# Interface variants of a minibinder against a Vibrio tail assembly protein G domain-containing protein

The binder covers a long, mostly helical surface of its target, a tail assembly protein G domain-containing protein from Vibrio. This surface has a hydrophobic centre, with loops and charged residues toward either end. Two helices of the 77-residue binder lie along it. All structures and binding changes described here are computational predictions, not observations.

Target sequence: MAQTFLKTMLTTVGDQEVTLTQLSGLERFDFIEYVAEMEKPAMPVHPADDASPSEKEAYLDSINKVLHQFNKLTFIGQARLAAYGCKSFGEDIEQRHQFVMANFTTEQVKHIHDEVAVLSGIPLNNGDEAESSENQHESAEPIDPKQ

Starting binder sequence: GLLDKKKQYAKIVAPQKDFDGRIVSLRAQYEVVKSGGSGDVTIDDVYALSNEFVDTMQALLAEFDRLYAEHLEELAQ

Predicted structure:
Amino acid sequence: MAQTFLKTMLTTVGDQEVTLTQLSGLERFDFIEYVAEMEKPAMPVHPADDASPSEKEAYLDSINKVLHQFNKLTFIGQARLAAYGCKSFGEDIEQRHQFVMANFTTEQVKHIHDEVAVLSGIPLNNGDEAESSENQHESAEPIDPKQ
Amino acid sequence: GLLDKKKQYAKIVAPQKDFDGRIVSLRAQYEVVKSGGSGDVTIDDVYALSNEFVDTMQALLAEFDRLYAEHLEELAQ
Repeated sequence: MAQTFLKTMLTTVGDQEVTLTQLSGLERFDFIEYVAEMEKPAMPVHPADDASPSEKEAYLDSINKVLHQFNKLTFIGQARLAAYGCKSFGEDIEQRHQFVMANFTTEQVKHIHDEVAVLSGIPLNNGDEAESSENQHESAEPIDPKQ
Repeated sequence: GLLDKKKQYAKIVAPQKDFDGRIVSLRAQYEVVKSGGSGDVTIDDVYALSNEFVDTMQALLAEFDRLYAEHLEELAQ
């Protein structure tokens, strides 16, 4: 049965309606701990001051890898919150998390994440919210844990 | 509590995304020049921005780890 003690809302993802459920107190603690304990990328070491152009380009390639790793972590963390809020995708949080990551675009995951966060009273990092005053997609916020 | 620590982690995401956009854009301009196109972006411009990114992110990640360790110690009391 749906949980009657927590707020719910309907949203649309692709062609389907999905019911979002407010996180319980325990789920909030579990989500926050999950995000805090995610392994963060190792930062590359600066090349020597006299690095060759070839060595500098290799370093730039390693920077691109780190940027992709951060973007992936943001996606994983956003999908985790989405999974907590999407009870219909399974009984087990790990199953829901994998389902969300495998079946939604990065933009869909961000959308669900933002709506679950608002529903649950979890602050979004709104350092860039000023840009979205008139066209709110909850998009482009450098909020949440990763990639 | 933990909510405050989540907000501290979010302080990492904003600058990381800003550097991502800036580095990707600047490197794309460098690659155009490298390929014989117009522009004035050099490898050293991208190198300098990348070094700033590494230094900034290392500091932010270290601070986050420190704050989270303090939080865990508080919970153990």

Each round alters the parent sequence, meaning the best design so far, and is compared with it. Changes are always to binder residues and carry forward only where stated.

## The central patch and its flanking loops

In round 1, N51→W is predicted to bind far worse. The helix 2 asparagine rests against target H46 and Y59 and hydrogen bonds to Y59. Tryptophan finds no lasting contact and the binder shifts, suggesting that the large ring cannot fit this polar site.

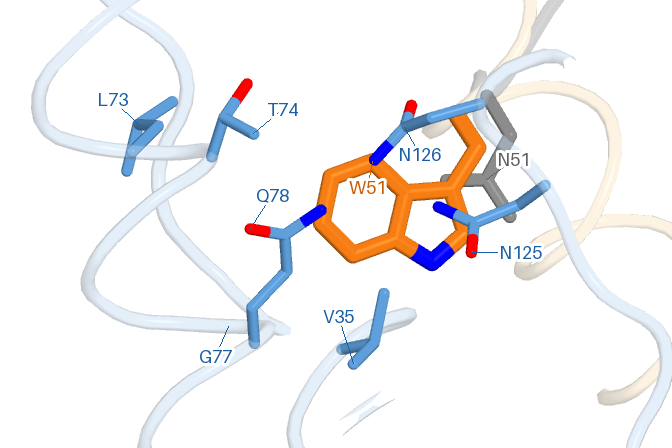
N51→W, with the old binder overlaid on the new pose: old side chain gray, new orange, and target residues, including V35, T74 and Q78, blue. The close-ups each come from a single predicted structure, whose polar contacts are dashed; the text follows the consensus of the predictions, so the two can differ.

Round 2, A10→G + L61→F, gives a predicted loss. Alanine touches target N125, whereas glycine only grazes P123 and N125. Phenylalanine keeps the leucine's contact with target K40 but exchanges M43 for F70, and binder M57 also loses M43. Either change could be responsible.

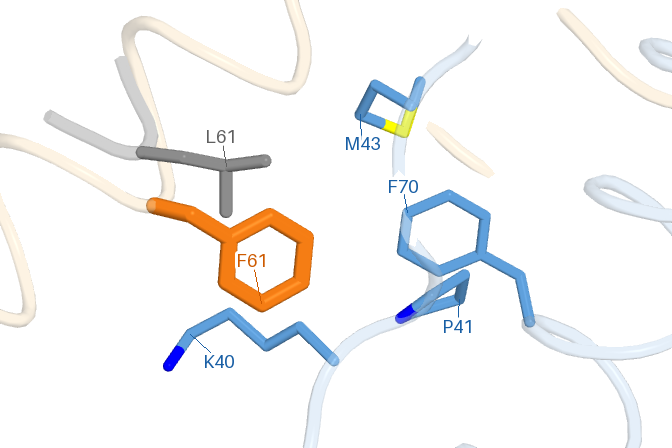
L61→F beside target K40, M43 and F70.

With I23→A in round 3, predicted binding is much weaker. The helix 1 isoleucine lies against target I63 and L67, and the variant cannot be placed reliably. A methyl group is probably too small to cover this hydrophobic pair.

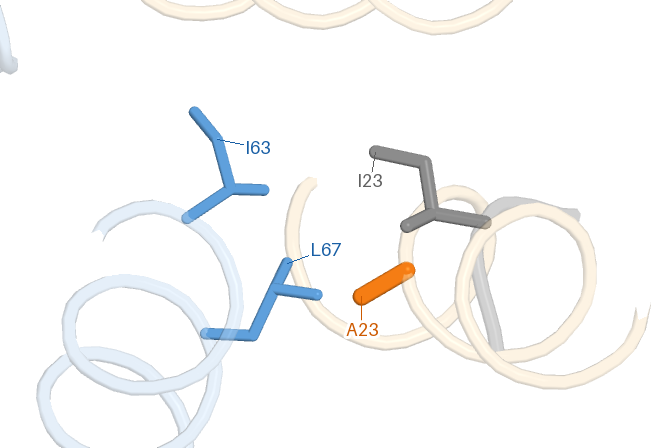
I23→A, overlaid on the parent pose, with target I63 and L67.

Round 4 tests V54→K, and predicted affinity is far lower. Lysine touches target M43 and H46 as valine does, but binder M57 loses M43. Contacts appear elsewhere, yet they may not repay the cost of putting a charge in a packed site.

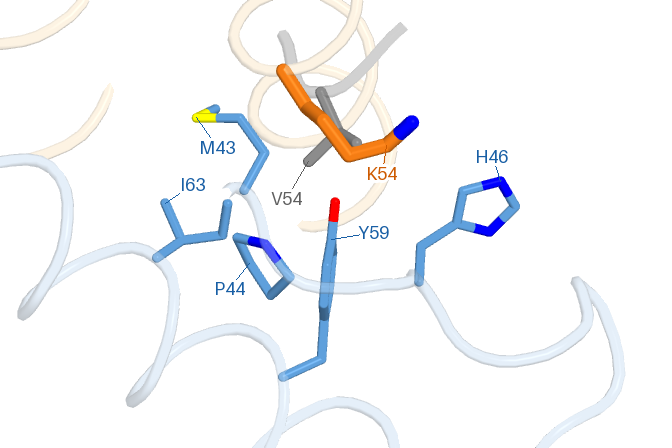
V54→K near target M43, H46 and Y59.

M57→W, in round 5, brings a large predicted loss. Both side chains meet target M43 and F70, so the contacts alone do not explain it. A rigid indole may fit less comfortably than flexible methionine.

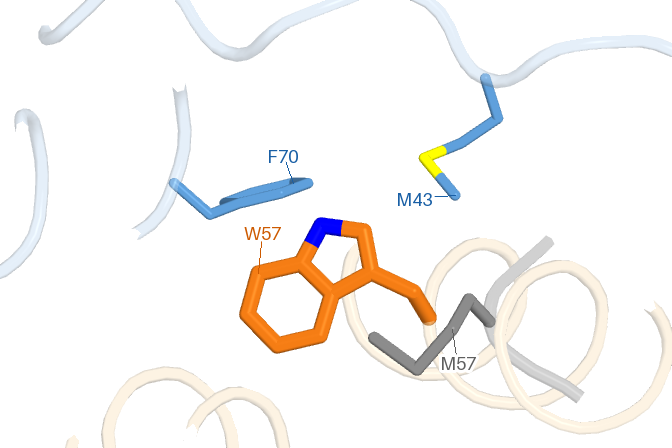
M57→W with target M43 and F70.

In round 6, A10→Q leaves predicted binding about the same. The alanine's contact with target N125 gives way to a hydrogen bond with the P123 backbone. Elsewhere, target E57 gains a salt bridge with binder R27 but also lies near the like charge of binder E31. These effects may cancel, and the parent sequence stays.

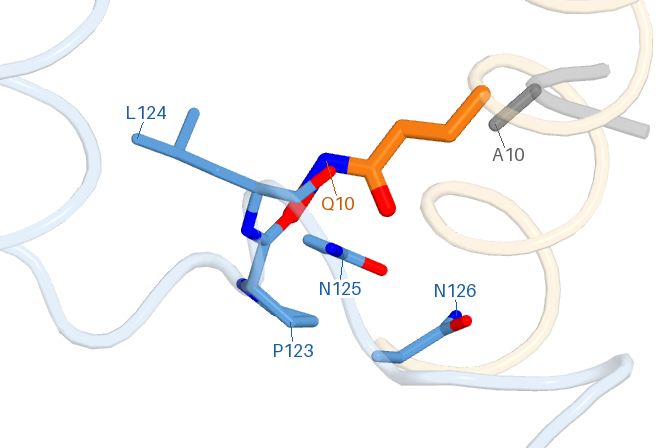
A10→Q beside target P123, L124 and N125.

## Along the target helix from P53 to F70

Round 7 combines R27→L + N51→T and is predicted to bind much worse. In the parent, R27 forms a salt bridge with target D61, rests on L60 and hydrogen bonds to its backbone, while N51 bonds to target Y59. The variant has no dependable binding pose. Leucine cannot make the arginine's polar contacts and threonine may not reach Y59, but their effects cannot be separated.

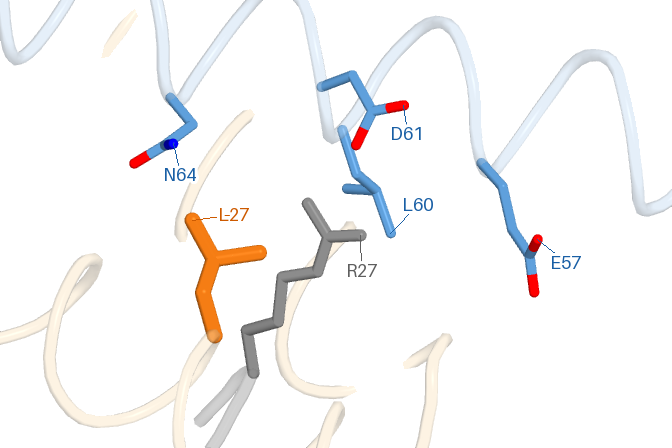
R27→L near target E57, L60 and D61.

For I43→K + F53→I in round 8, predicted affinity is far lower. I43 sits against target P53, K56 and E57, and F53 fills the hydrophobic patch of target M43, I63, V66, L67 and F70. The variant's placement is uncertain. Isoleucine may underfill the patch, lysine may be repelled by K56, or both.

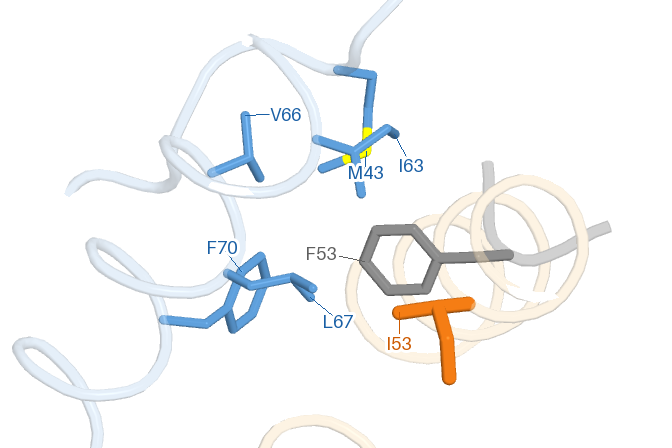
F53→I among target M43, I63, V66, L67 and F70.

Round 9, S50→A, makes predicted binding much weaker. Alanine retains the serine's contacts with target Y59 and I63, but the binder shifts and its Y30 loses a hydrogen bond to target E57. The local contacts do not show why the hydroxyl matters so much.

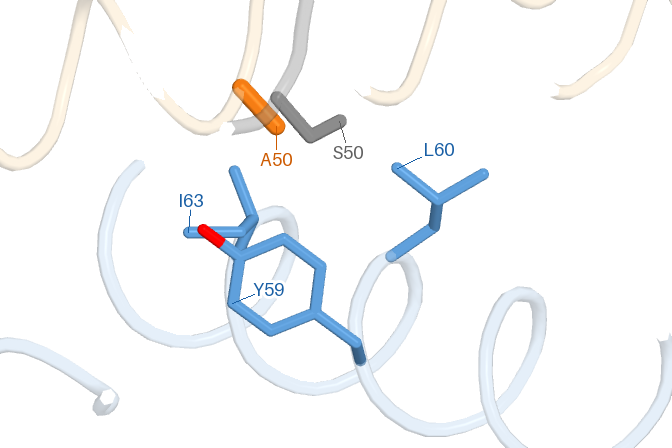
S50→A with target Y59, L60 and I63.

The L61→W variant of round 10 is predicted to bind worse. Tryptophan keeps target K40 and reaches V35 and F70, but both it and binder M57 lose target M43. Phenylalanine shows a similar pattern in round 2, suggesting that an aromatic ring here disturbs packing around M43.

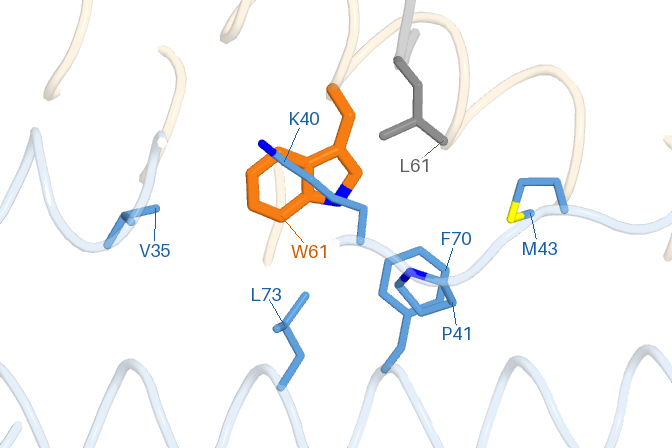
L61→W among target V35, K40, M43 and F70.

In round 11, D55→Q produces a large predicted loss. Aspartate hydrogen bonds to target H46, whereas glutamine holds no persistent contact. The shorter, charged side chain is probably the better partner for this loop histidine.

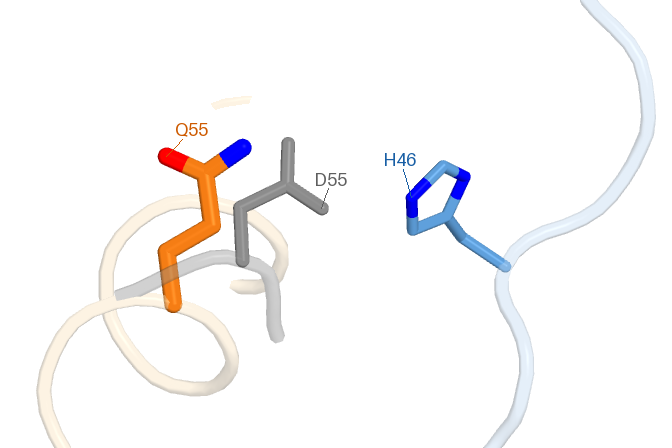
D55→Q beside target H46.

Round 12 introduces S50→M, with far lower predicted affinity. Serine fits against target Y59 and I63, but the methionine variant has no well-defined pose. Crowding is plausible, although the alanine result suggests that small size alone is insufficient and polarity also matters.

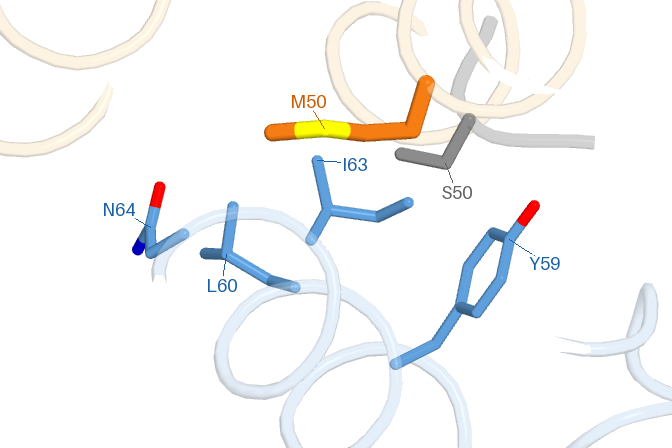
S50→M near target Y59, L60, I63 and N64.

D44→L + F64→R, in round 13, is predicted to bind far worse. The changes remove a salt bridge to target K56 and put a charge where phenylalanine covers target A36. No reliable arrangement emerges, and either change could contribute.

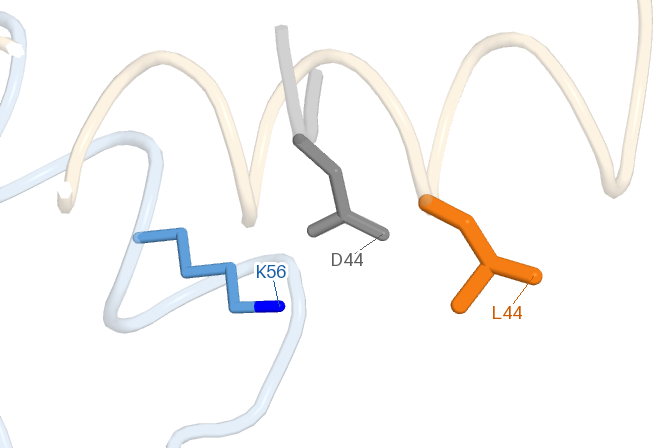
D44→L, overlaid on the parent pose, with target K56.

With D44→Q alone in round 14, predicted binding is much weaker. Glutamine is polar but cannot replace the salt bridge to target K56, and the binder's placement is again uncertain. Both replacements of D44 remove its negative charge, which is likely the important feature.

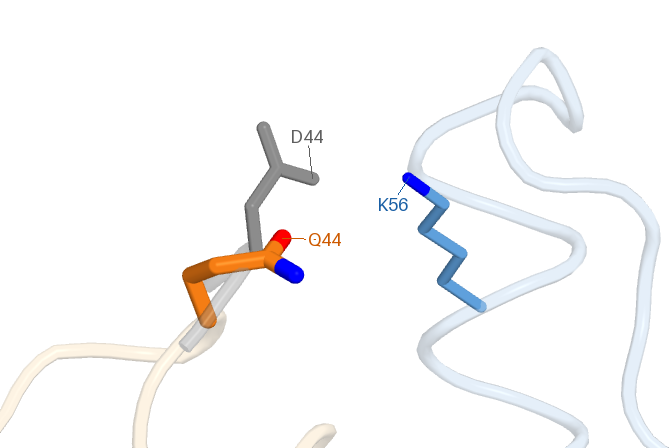
D44→Q beside target K56.

## The binder's N-terminal region and the interface edges

In round 15, K6→E gives a predicted gain and enters the parent sequence. Lysine touches only target I122. Glutamate keeps that contact, adds P123 and forms a salt bridge with target R28, so charge complementarity is the likely explanation. Binder K7 also reaches target P123, and binder L61 moves from target K40 to F70. Binder Q16 gains a hydrogen bond to target T74, although that bond also appears in several variants predicted to bind worse.

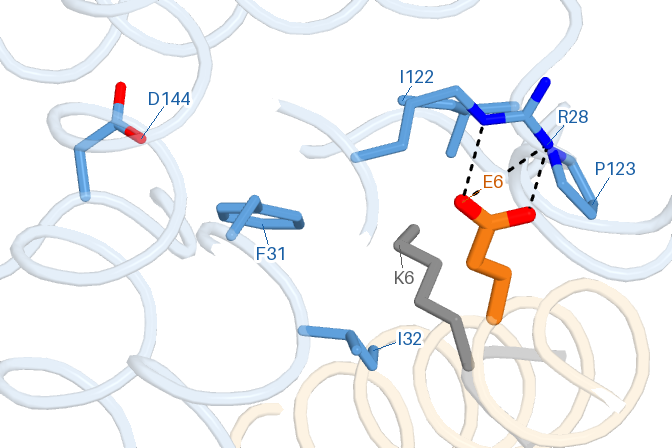
K6→E with target R28, I122 and P123.

Round 16, Q16→H, is predicted to bind better and is carried forward alongside E6. Like glutamine in the parent, histidine lies against target F70 and hydrogen bonds to N71 and T74. It additionally packs against T74, so the ring appears to improve the fit without sacrificing polar contacts.

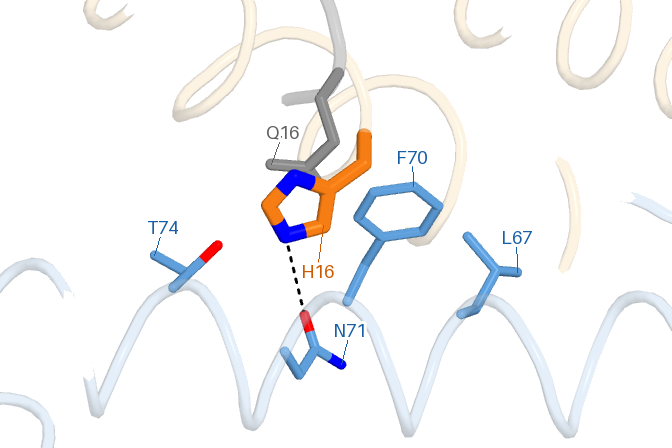
Q16→H beside target F70, N71 and T74.

For K5→V + Y47→V in round 17, predicted affinity is higher, and both changes join the parent sequence. K5 only brushes target I32, whereas valine settles against it, as binder E6 and Y68 now do. V47 keeps the tyrosine's packing with target P47, K56 and Y59, but gives up its hydrogen bonds and its contact with target D49. Some contacts elsewhere also lapse, including binder Y9 with I32. Better hydrophobic cover of I32 may help, but neither change is tested alone.

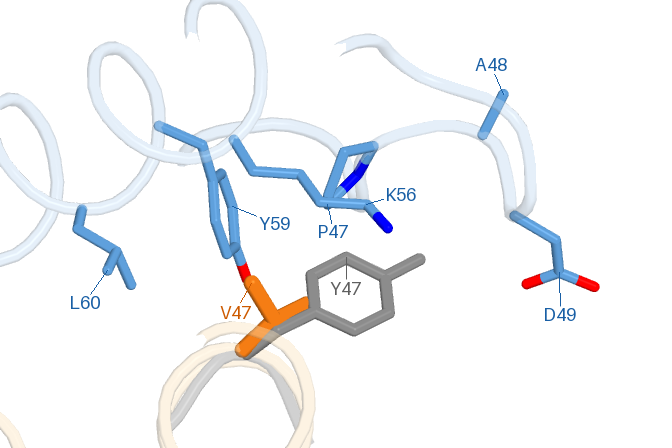
Y47→V among target P47, D49, K56 and Y59.

In round 18, D20→N leaves predicted affinity essentially unchanged and is not retained. Asparagine still touches target L67 but lacks the aspartate's hydrogen bond to target N71, suggesting that this bond contributes little here.

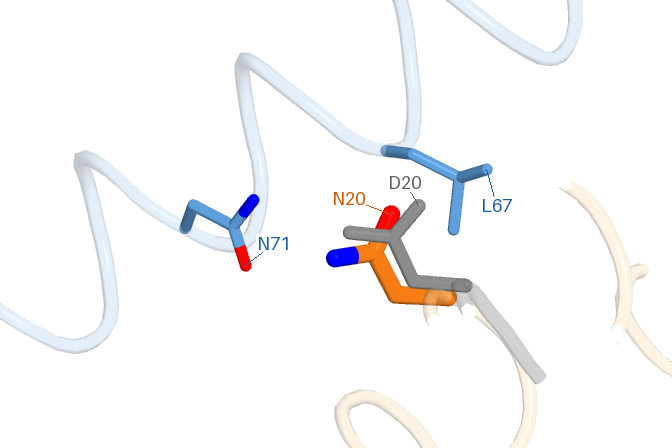
D20→N with target L67 and N71.

## The whole interface

The best design carries K5→V + K6→E + Q16→H + Y47→V and is predicted to bind far better than the starting binder.

Final binder sequence: GLLDVEKQYAKIVAPHKDFDGRIVSLRAQYEVVKSGGSGDVTIDDVVALSNEFVDTMQALLAEFDRLYAEHLEELAQ

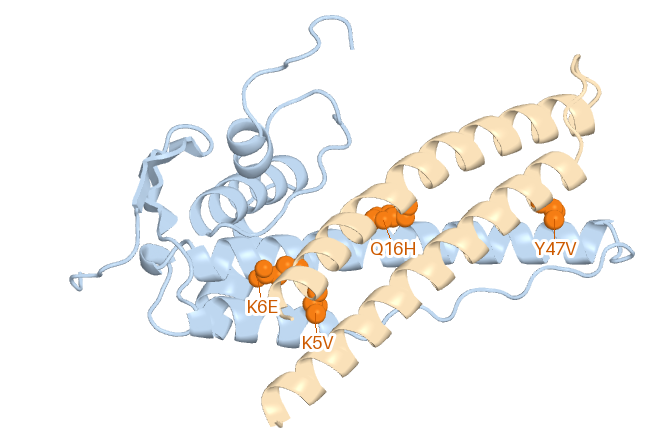
The final complex, with the target pale blue, the binder pale orange and side chains that differ from the start as orange spheres.

The predictions favor a closely fitted hydrophobic centre, with binder I23, F53, V54 and M57 covering target M43, I63, V66, L67 and F70. They disfavor shrinking I23, charging V54, or placing tryptophan at positions 57 and 61. The case for F53 rests on its contacts and a paired change.

Around this centre, they favor short polar side chains on the binder: serine at 50 and asparagine at 51 against target Y59, aspartate at 55 for target H46, and aspartate at 44 for target K56. Added bulk at 50 or 51 is best avoided, as is loss of the serine hydroxyl or either acid. Binder R27 complements target D61, though its contribution is not isolated.

On helix 1, the predictions favor glutamate at 6 facing target R28 and histidine at 16 against target F70, N71 and T74. Valines at binder positions 5 and 47 are favored as a pair, while position 10 tolerates glutamine and position 20 asparagine.